Scientist: The target is a bacterial short-chain type dehydrogenase: MTNRVLFDFSGTTALVSGGTSGIGHATASLLRDSGAEVTITGTRGGPEEYDVDLSGLKYRQLALTDANGIDALAAEFTELDVLINNAGANFPGGLDESTPEGFTESVAVNLLAPFRLTERLYGALKSSNAPGGASVIMFASMAAIRSVPVVPGYGSAKAGVLALTRNLAVKWAGDGIRVNAVVPGLVATRMTAPMDYVPEIKQEQVDHIPLGRFATPEEIASPILYLCSGNASYNTGSALVVDGGYSVL

The starting minibinder is: MKKSISKKDMKKKEEEAREGVREFLEDLLEEGEITEEELKEYYEEFVLYLFMWIELPGEVVDN

Predicted structure:
Amino acid sequence: MTNRVLFDFSGTTALVSGGTSGIGHATASLLRDSGAEVTITGTRGGPEEYDVDLSGLKYRQLALTDANGIDALAAEFTELDVLINNAGANFPGGLDESTPEGFTESVAVNLLAPFRLTERLYGALKSSNAPGGASVIMFASMAAIRSVPVVPGYGSAKAGVLALTRNLAVKWAGDGIRVNAVVPGLVATRMTAPMDYVPEIKQEQVDHIPLGRFATPEEIASPILYLCSGNASYNTGSALVVDGGYSVL
Amino acid sequence: MKKSISKKDMKKKEEEAREGVREFLEDLLEEGEITEEELKEYYEEFVLYLFMWIELPGEVVDN
């Protein structure tokens, strides 16, 4: 028996920031495999510098700390149907977020840069003819809704992303642009792989997940594609938690 | 009801997580997937990401 959803994004133009690994790569790949024309960003000079296959994806170098780079990338689009703001999930530089400098840097990367990219793409998003309107996905975090003392800047930025999502959704609804957030739980990526080296710690995390395991990146990508599709035409301003039940335990 | 974790026990978990991150990145270095410069750049990012999850189950209040 199969009970799968098949996506058809033929004729769709998409931009996925941070599309070279983890959830970003899974989302970009699923969009591409569903017929979309997909541009991804990464920080390295070219797609051949990555250990994953990026074939069939257009690549643009972008650092979120580079405001001019954000503006230049956005200017390349006269029309855009899907924007996935996945980049900025990585913590910058190991700075202590309890200091003004570390806090400021975390907010700049995780809130201000995604906002700048999204705002600079407004004209392209407004020009979309996608069924259900253009779709913007913001990435939040458990740190936006739960206390995580080690990352007060990241948590503040991700809470700000939730507010930004609601405000842009209201502001841009009349322009045919939907804006939603996703809140992932623990996902099996390169970032979580070190937990395999500390199995007691990993098990404690798994014990907090009712479904009893980490998600695959594809398990986050699939709901993102739904939110970006014409079938989600009534979905705007929301935050979709995809966490195996972590946050309700 | 979940109980809070002591600061001493949290510091021990954080030390174990640091060692796990180091071992993971050293394996990548030995396999030729990253350079020594990349290991130094990635180390703190990976550590902070794991700390974020380790600290979530403690006294975090659900809403």

All structures and outcomes here are computed, with no experimental confirmation.

What does E23→Q/L28→M/E45→R in the binder do to the interaction?

Colleague: It loosens the predicted interaction, so the starting design remains the baseline. In the first helix, Q23 still rests on target Y197, and M28 reaches target R190. In the second, R45 loses glutamate's hydrogen bond to target N90, a possible cause that this step doesn't isolate.

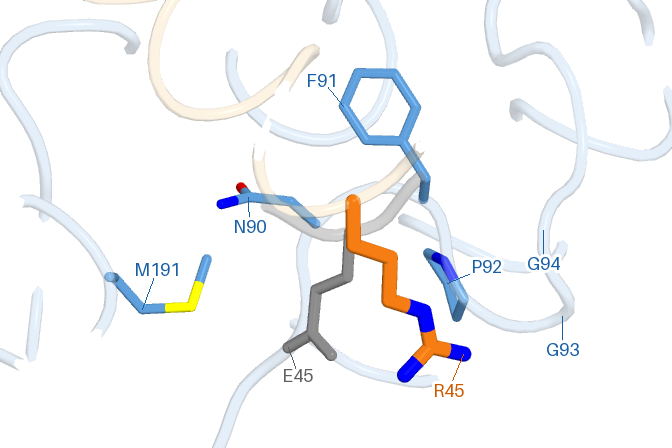
E45→R is shown near target N90 and F91, with the old side chain gray, the new one orange and target residues blue. Dashes in these pictures mark polar contacts in a single prediction; the discussion ignores those that don't recur across predictions.

Scientist: Is K12→R/V47→A expected to enhance or reduce affinity?

Colleague: It is expected to enhance it, and both edits enter the baseline. Neither position holds a lasting target contact, before or after, so the benefit may be indirect. Binder E45 shifts its hydrogen bond from target N90 to the backbone of target G93, and binder W53 picks up target M195.

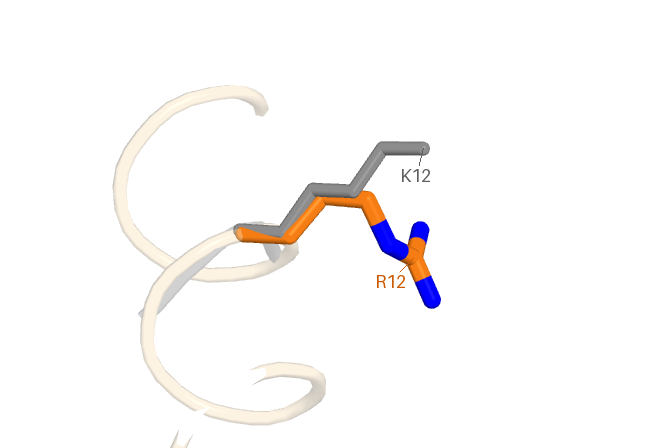
K12→R is shown with no target residue close enough to draw.

Scientist: How does E23→M change binding?

Colleague: It leaves predicted binding as is, and isn't kept. Methionine lies against target Y197 as glutamate does, suggesting that this contact doesn't need a charge.

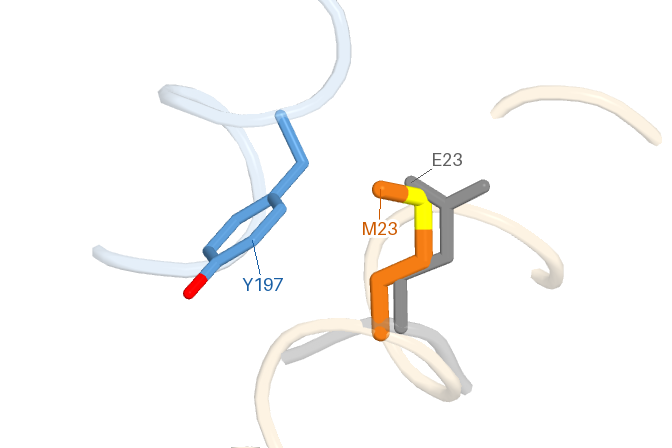
E23→M is shown beside target Y197.

Scientist: Would F24→Y make the binder better?

Colleague: Probably not; it looks unchanged in the prediction, so F24 stays. Either ring covers target R190, A193, P194 and Y197, and the added hydroxyl finds no new partner.

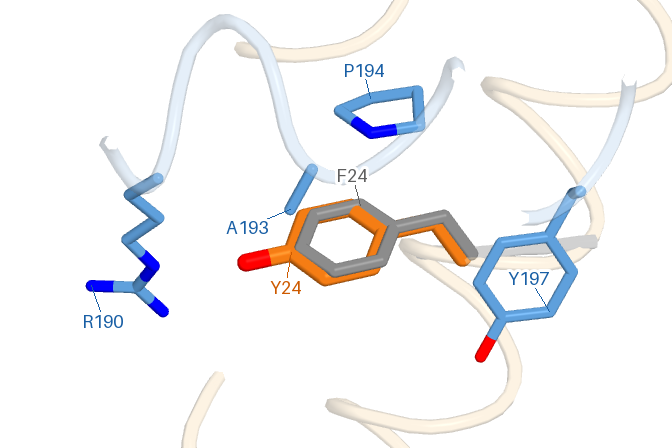
F24→Y is shown with target R190, A193, P194 and Y197.

Scientist: Does the G58→F variant gain or lose affinity?

Colleague: It gains predicted affinity and becomes the baseline. The contacts don't explain why. Neither residue, just past the second helix, engages the target consistently here, and binder E55 even loses its hydrogen bond to the backbone of target V150.

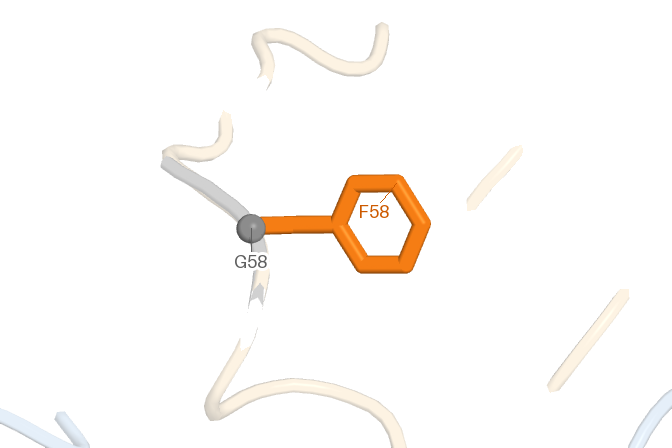
G58→F is shown with no target residue within drawing range.

Scientist: How would E23→M/W53→Q/P57→L change the interaction?

Colleague: It would strengthen it, as modelled, and all three edits carry forward. M23 stays on target Y197. In the second helix, Q53 gives up tryptophan's contacts with target M142, G185 and Y246, keeps L186 and a backbone hydrogen bond to Q205, and adds M195. L57 spreads from target H208 onto Q205 and Y246. Binder E55 and L56 gain hydrogen bonds involving backbone, to target V150 and R146 respectively. Replacing proline may let the helix end settle better, though that edit isn't isolated.

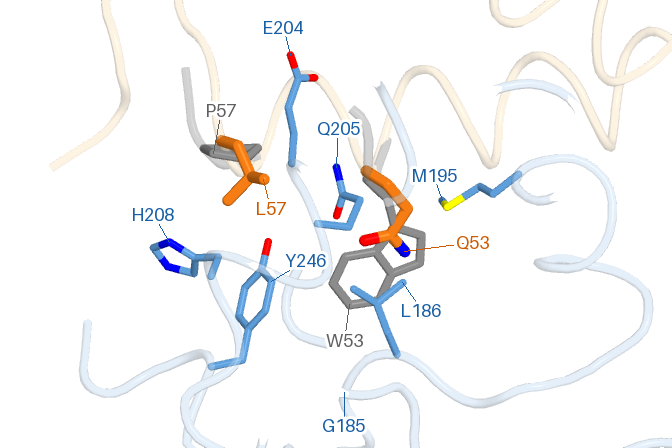
W53→Q/P57→L is shown among target L186, M195, Q205, H208 and Y246.

Scientist: What does F24→Y/E44→D do to the interaction?

Colleague: Nothing notable; the predicted interaction holds, as does the baseline. Y24 keeps phenylalanine's partners, and the shorter D44 still reaches target G94 with the same charge.

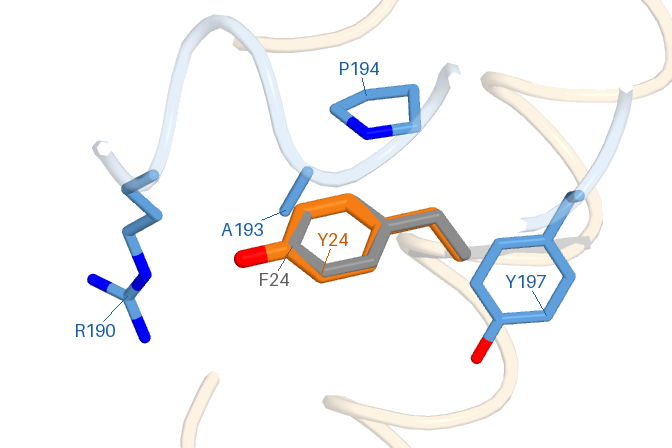
F24→Y is shown against target R190, A193, P194 and Y197.

Scientist: Is F24→Y/F46→L/L48→I expected to raise or lower affinity?

Colleague: It is expected to do neither, so the baseline stands. Y24 loses target R190. L46 keeps target M191 but lets go of R190 and P194, while I48 keeps target F91 and trades G94 for V150. Those lost contacts seem dispensable or compensated.

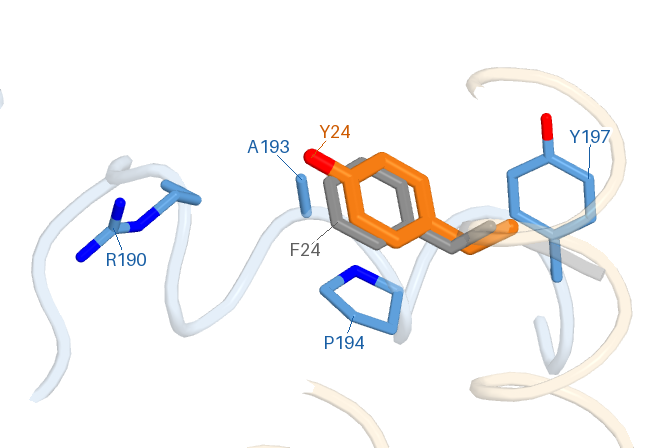
F24→Y is shown near target R190, A193, P194 and Y197.

Scientist: Briefly, how does F46→H change binding?

Colleague: Computed binding stays about level, and F46 remains. The smaller, more polar ring still meets target M191 and P194, losing only R190, so phenylalanine doesn't appear essential.

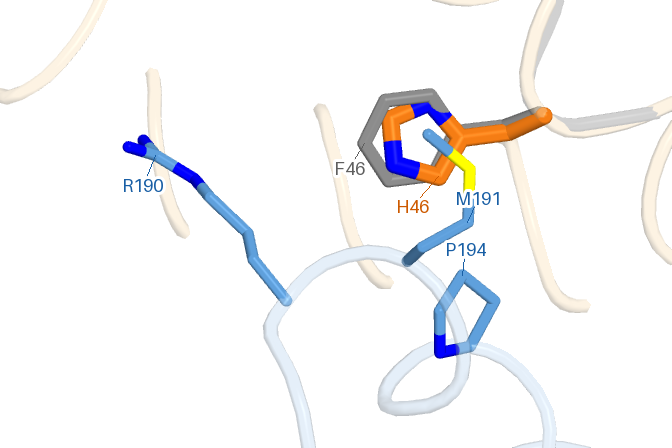
F46→H is shown with target R190, M191 and P194.

Scientist: Would K2→E/E38→K/E44→R improve the binder?

Colleague: Probably not; the prediction looks worse, and the edits are dropped. E2 keeps a hydrogen bond to target S147 but loses the one to its backbone. K38 forfeits the salt bridge to target R44, and binder R44 still touches target G94. Putting a positive charge where an acid pairs with arginine plausibly hurts, but three charges flip together.

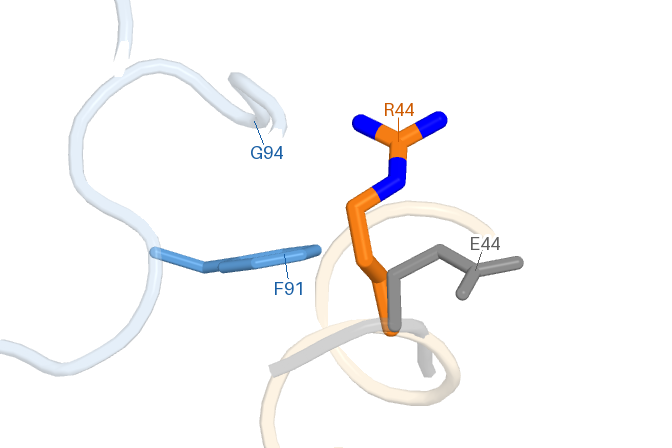
E44→R is shown near target F91 and G94.

Scientist: Tell me whether F51→P/I54→F gains or loses affinity.

Colleague: It loses a great deal of predicted affinity, so the baseline is unchanged. P51 still touches target V150, and F54 target I201, but binder M23 slips off target Y197, and binder F24 off target R190 and A193. Proline lacks the backbone hydrogen a helix relies on and may distort the second helix; the bulkier F54 could also contribute.

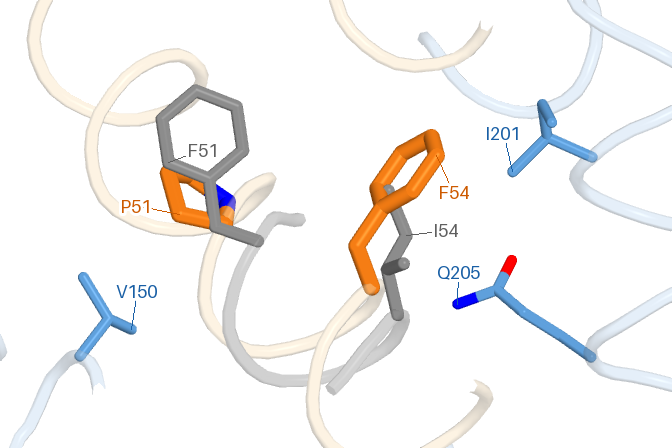
F51→P/I54→F is shown with target V150, I201 and Q205.

Scientist: How would D9→E/Y42→E change the interaction?

Colleague: By the prediction, it likely wouldn't, and neither edit is kept. Position 9 stays off the interface. E42 forms a salt bridge with target R190, which tyrosine only grazes, but binder E38 loses its bridge to target R44. The two may cancel.

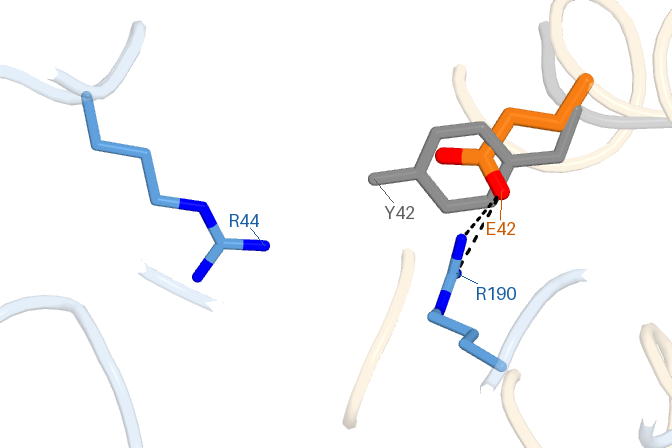
Y42→E is shown with target R44 and R190.

Scientist: Say what L50→V/L57→F does to the interaction.

Colleague: It loosens the modelled interaction sharply, so both leucines stay. The shorter V50 hardly reaches target P194 and M195, and F57 retains target H208 but loses Q205 and Y246. Leucine's shape may suit both sites, though this step can't divide the blame.

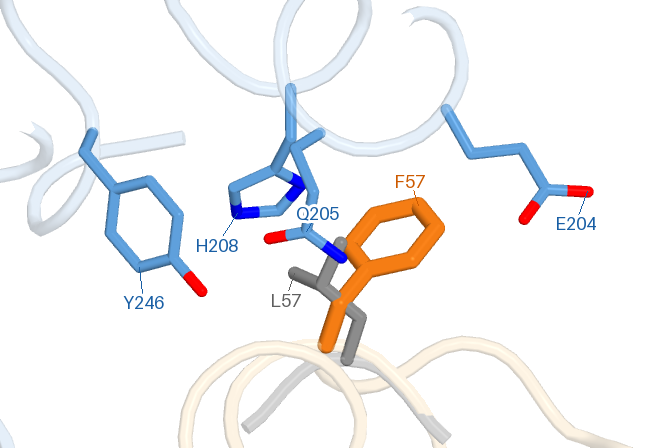
L57→F is shown among target E204, Q205, H208 and Y246.

Scientist: Is L48→I alone expected to be affinity-enhancing or affinity-reducing?

Colleague: It is expected to be neither, and L48 stays. Isoleucine only brushes target F91 and G94, where leucine sits snugly, so close packing here seems to matter little.

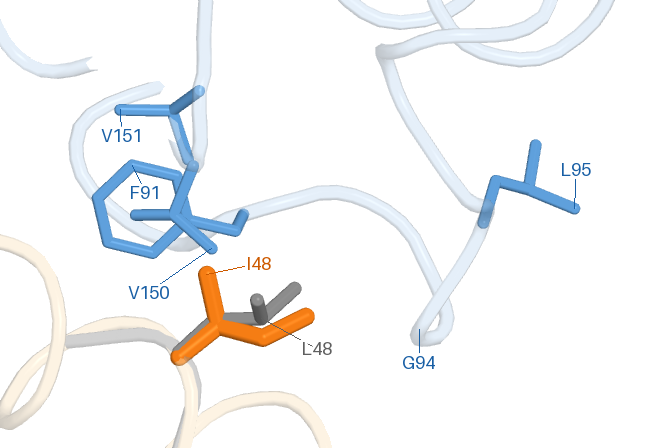
L48→I is shown near target F91, G94, V150 and V151.

Scientist: How does pairing F24→Y/L48→I change binding?

Colleague: It leaves predicted binding, and the baseline, as they are. Y24 loses target R190, and I48 keeps target F91 without G94. Both sites appear to tolerate similar side chains.

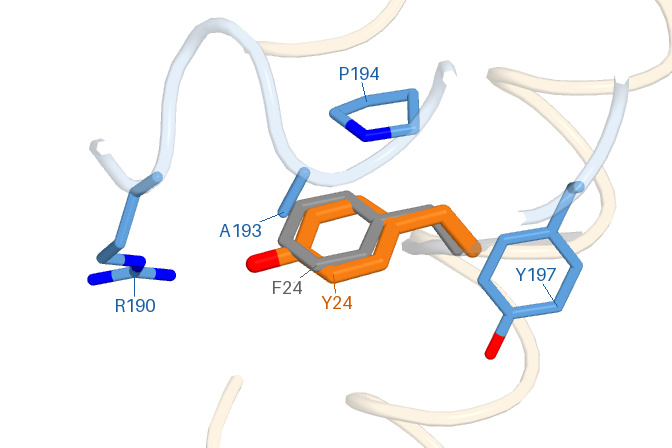
F24→Y is shown beside target R190, A193, P194 and Y197.

Scientist: Would F24→Y alone make this baseline better?

Colleague: Probably not; the prediction looks unchanged, and the edit is left out. Tyrosine loses target R190 but still covers A193, P194 and Y197, which may be all the ring needs to do.

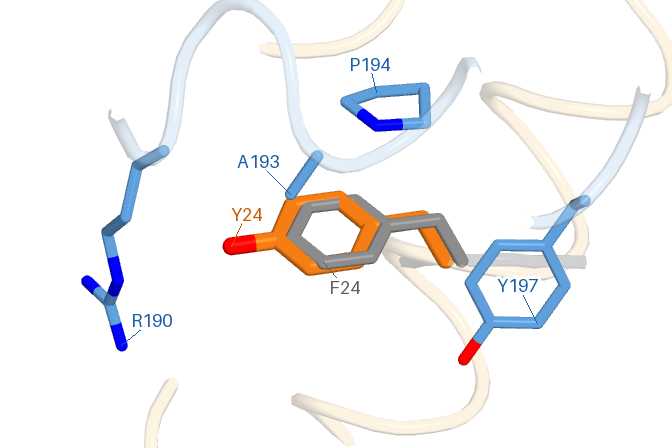
F24→Y is shown alongside target R190, A193, P194 and Y197.

Scientist: Does F46→Q/L57→Q/F58→I gain or lose affinity?

Colleague: It loses predicted affinity and is set aside. Q46 keeps only target M191. Q57 preserves leucine's partners and adds a hydrogen bond to target Q205. I58 loses the contact with target E204 that F58 makes in this baseline. Burying polar glutamines may cost more than the bond repays, or the missing ring at 58 may matter.

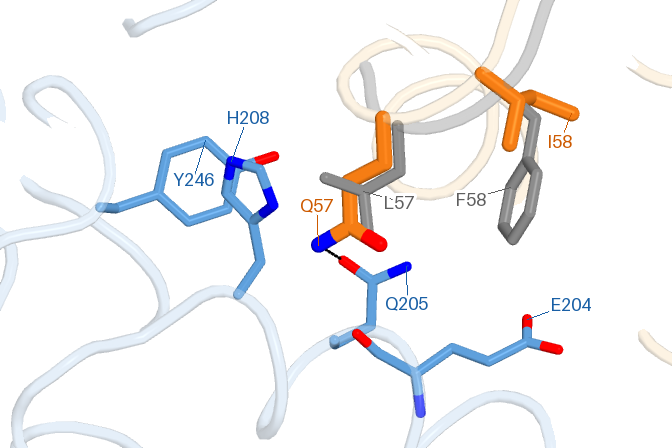
L57→Q/F58→I is shown with target E204, Q205, H208 and Y246.

Scientist: Which design is best overall?

Colleague: The one carrying K12→R/E23→M/V47→A/W53→Q/P57→L/G58→F, predicted to be far better than the start, with a confidently modelled interface.

Its sequence is: MKKSISKKDMKRKEEEAREGVRMFLEDLLEEGEITEEELKEYYEEFALYLFMQIELLFEVVDN

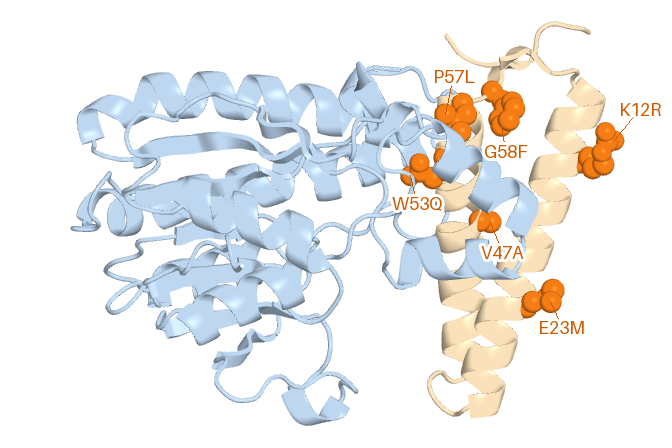
The final complex is shown with the target pale blue, the binder pale orange and side chains that differ from the start as orange spheres.

Scientist: What does this target want from a binder?

Colleague: The predictions favor an unbroken helix with a largely hydrophobic face. Binder Y49 and M52, never edited, lie on target F91. Binder L50 meets target P194 and M195, F51 meets target V150, and I54 meets target I201. Toward the helix end, the favored combination is Q53 against target L186 and M195, L57 against target Q205, H208 and Y246, and F58 against target E204. An aromatic ring at binder 24 covers target P194 and Y197, and an acid at binder 38 pairs with target R44.

Binder positions 23, 24, 46 and 48 accept some substitutions without predicted gain. With the caution that these come from combined edits, the predictions favor avoiding proline at 51 with extra bulk at 54, replacement of the leucines at 50 and 57, and positive charges in place of the acids at 38, 44 and 45.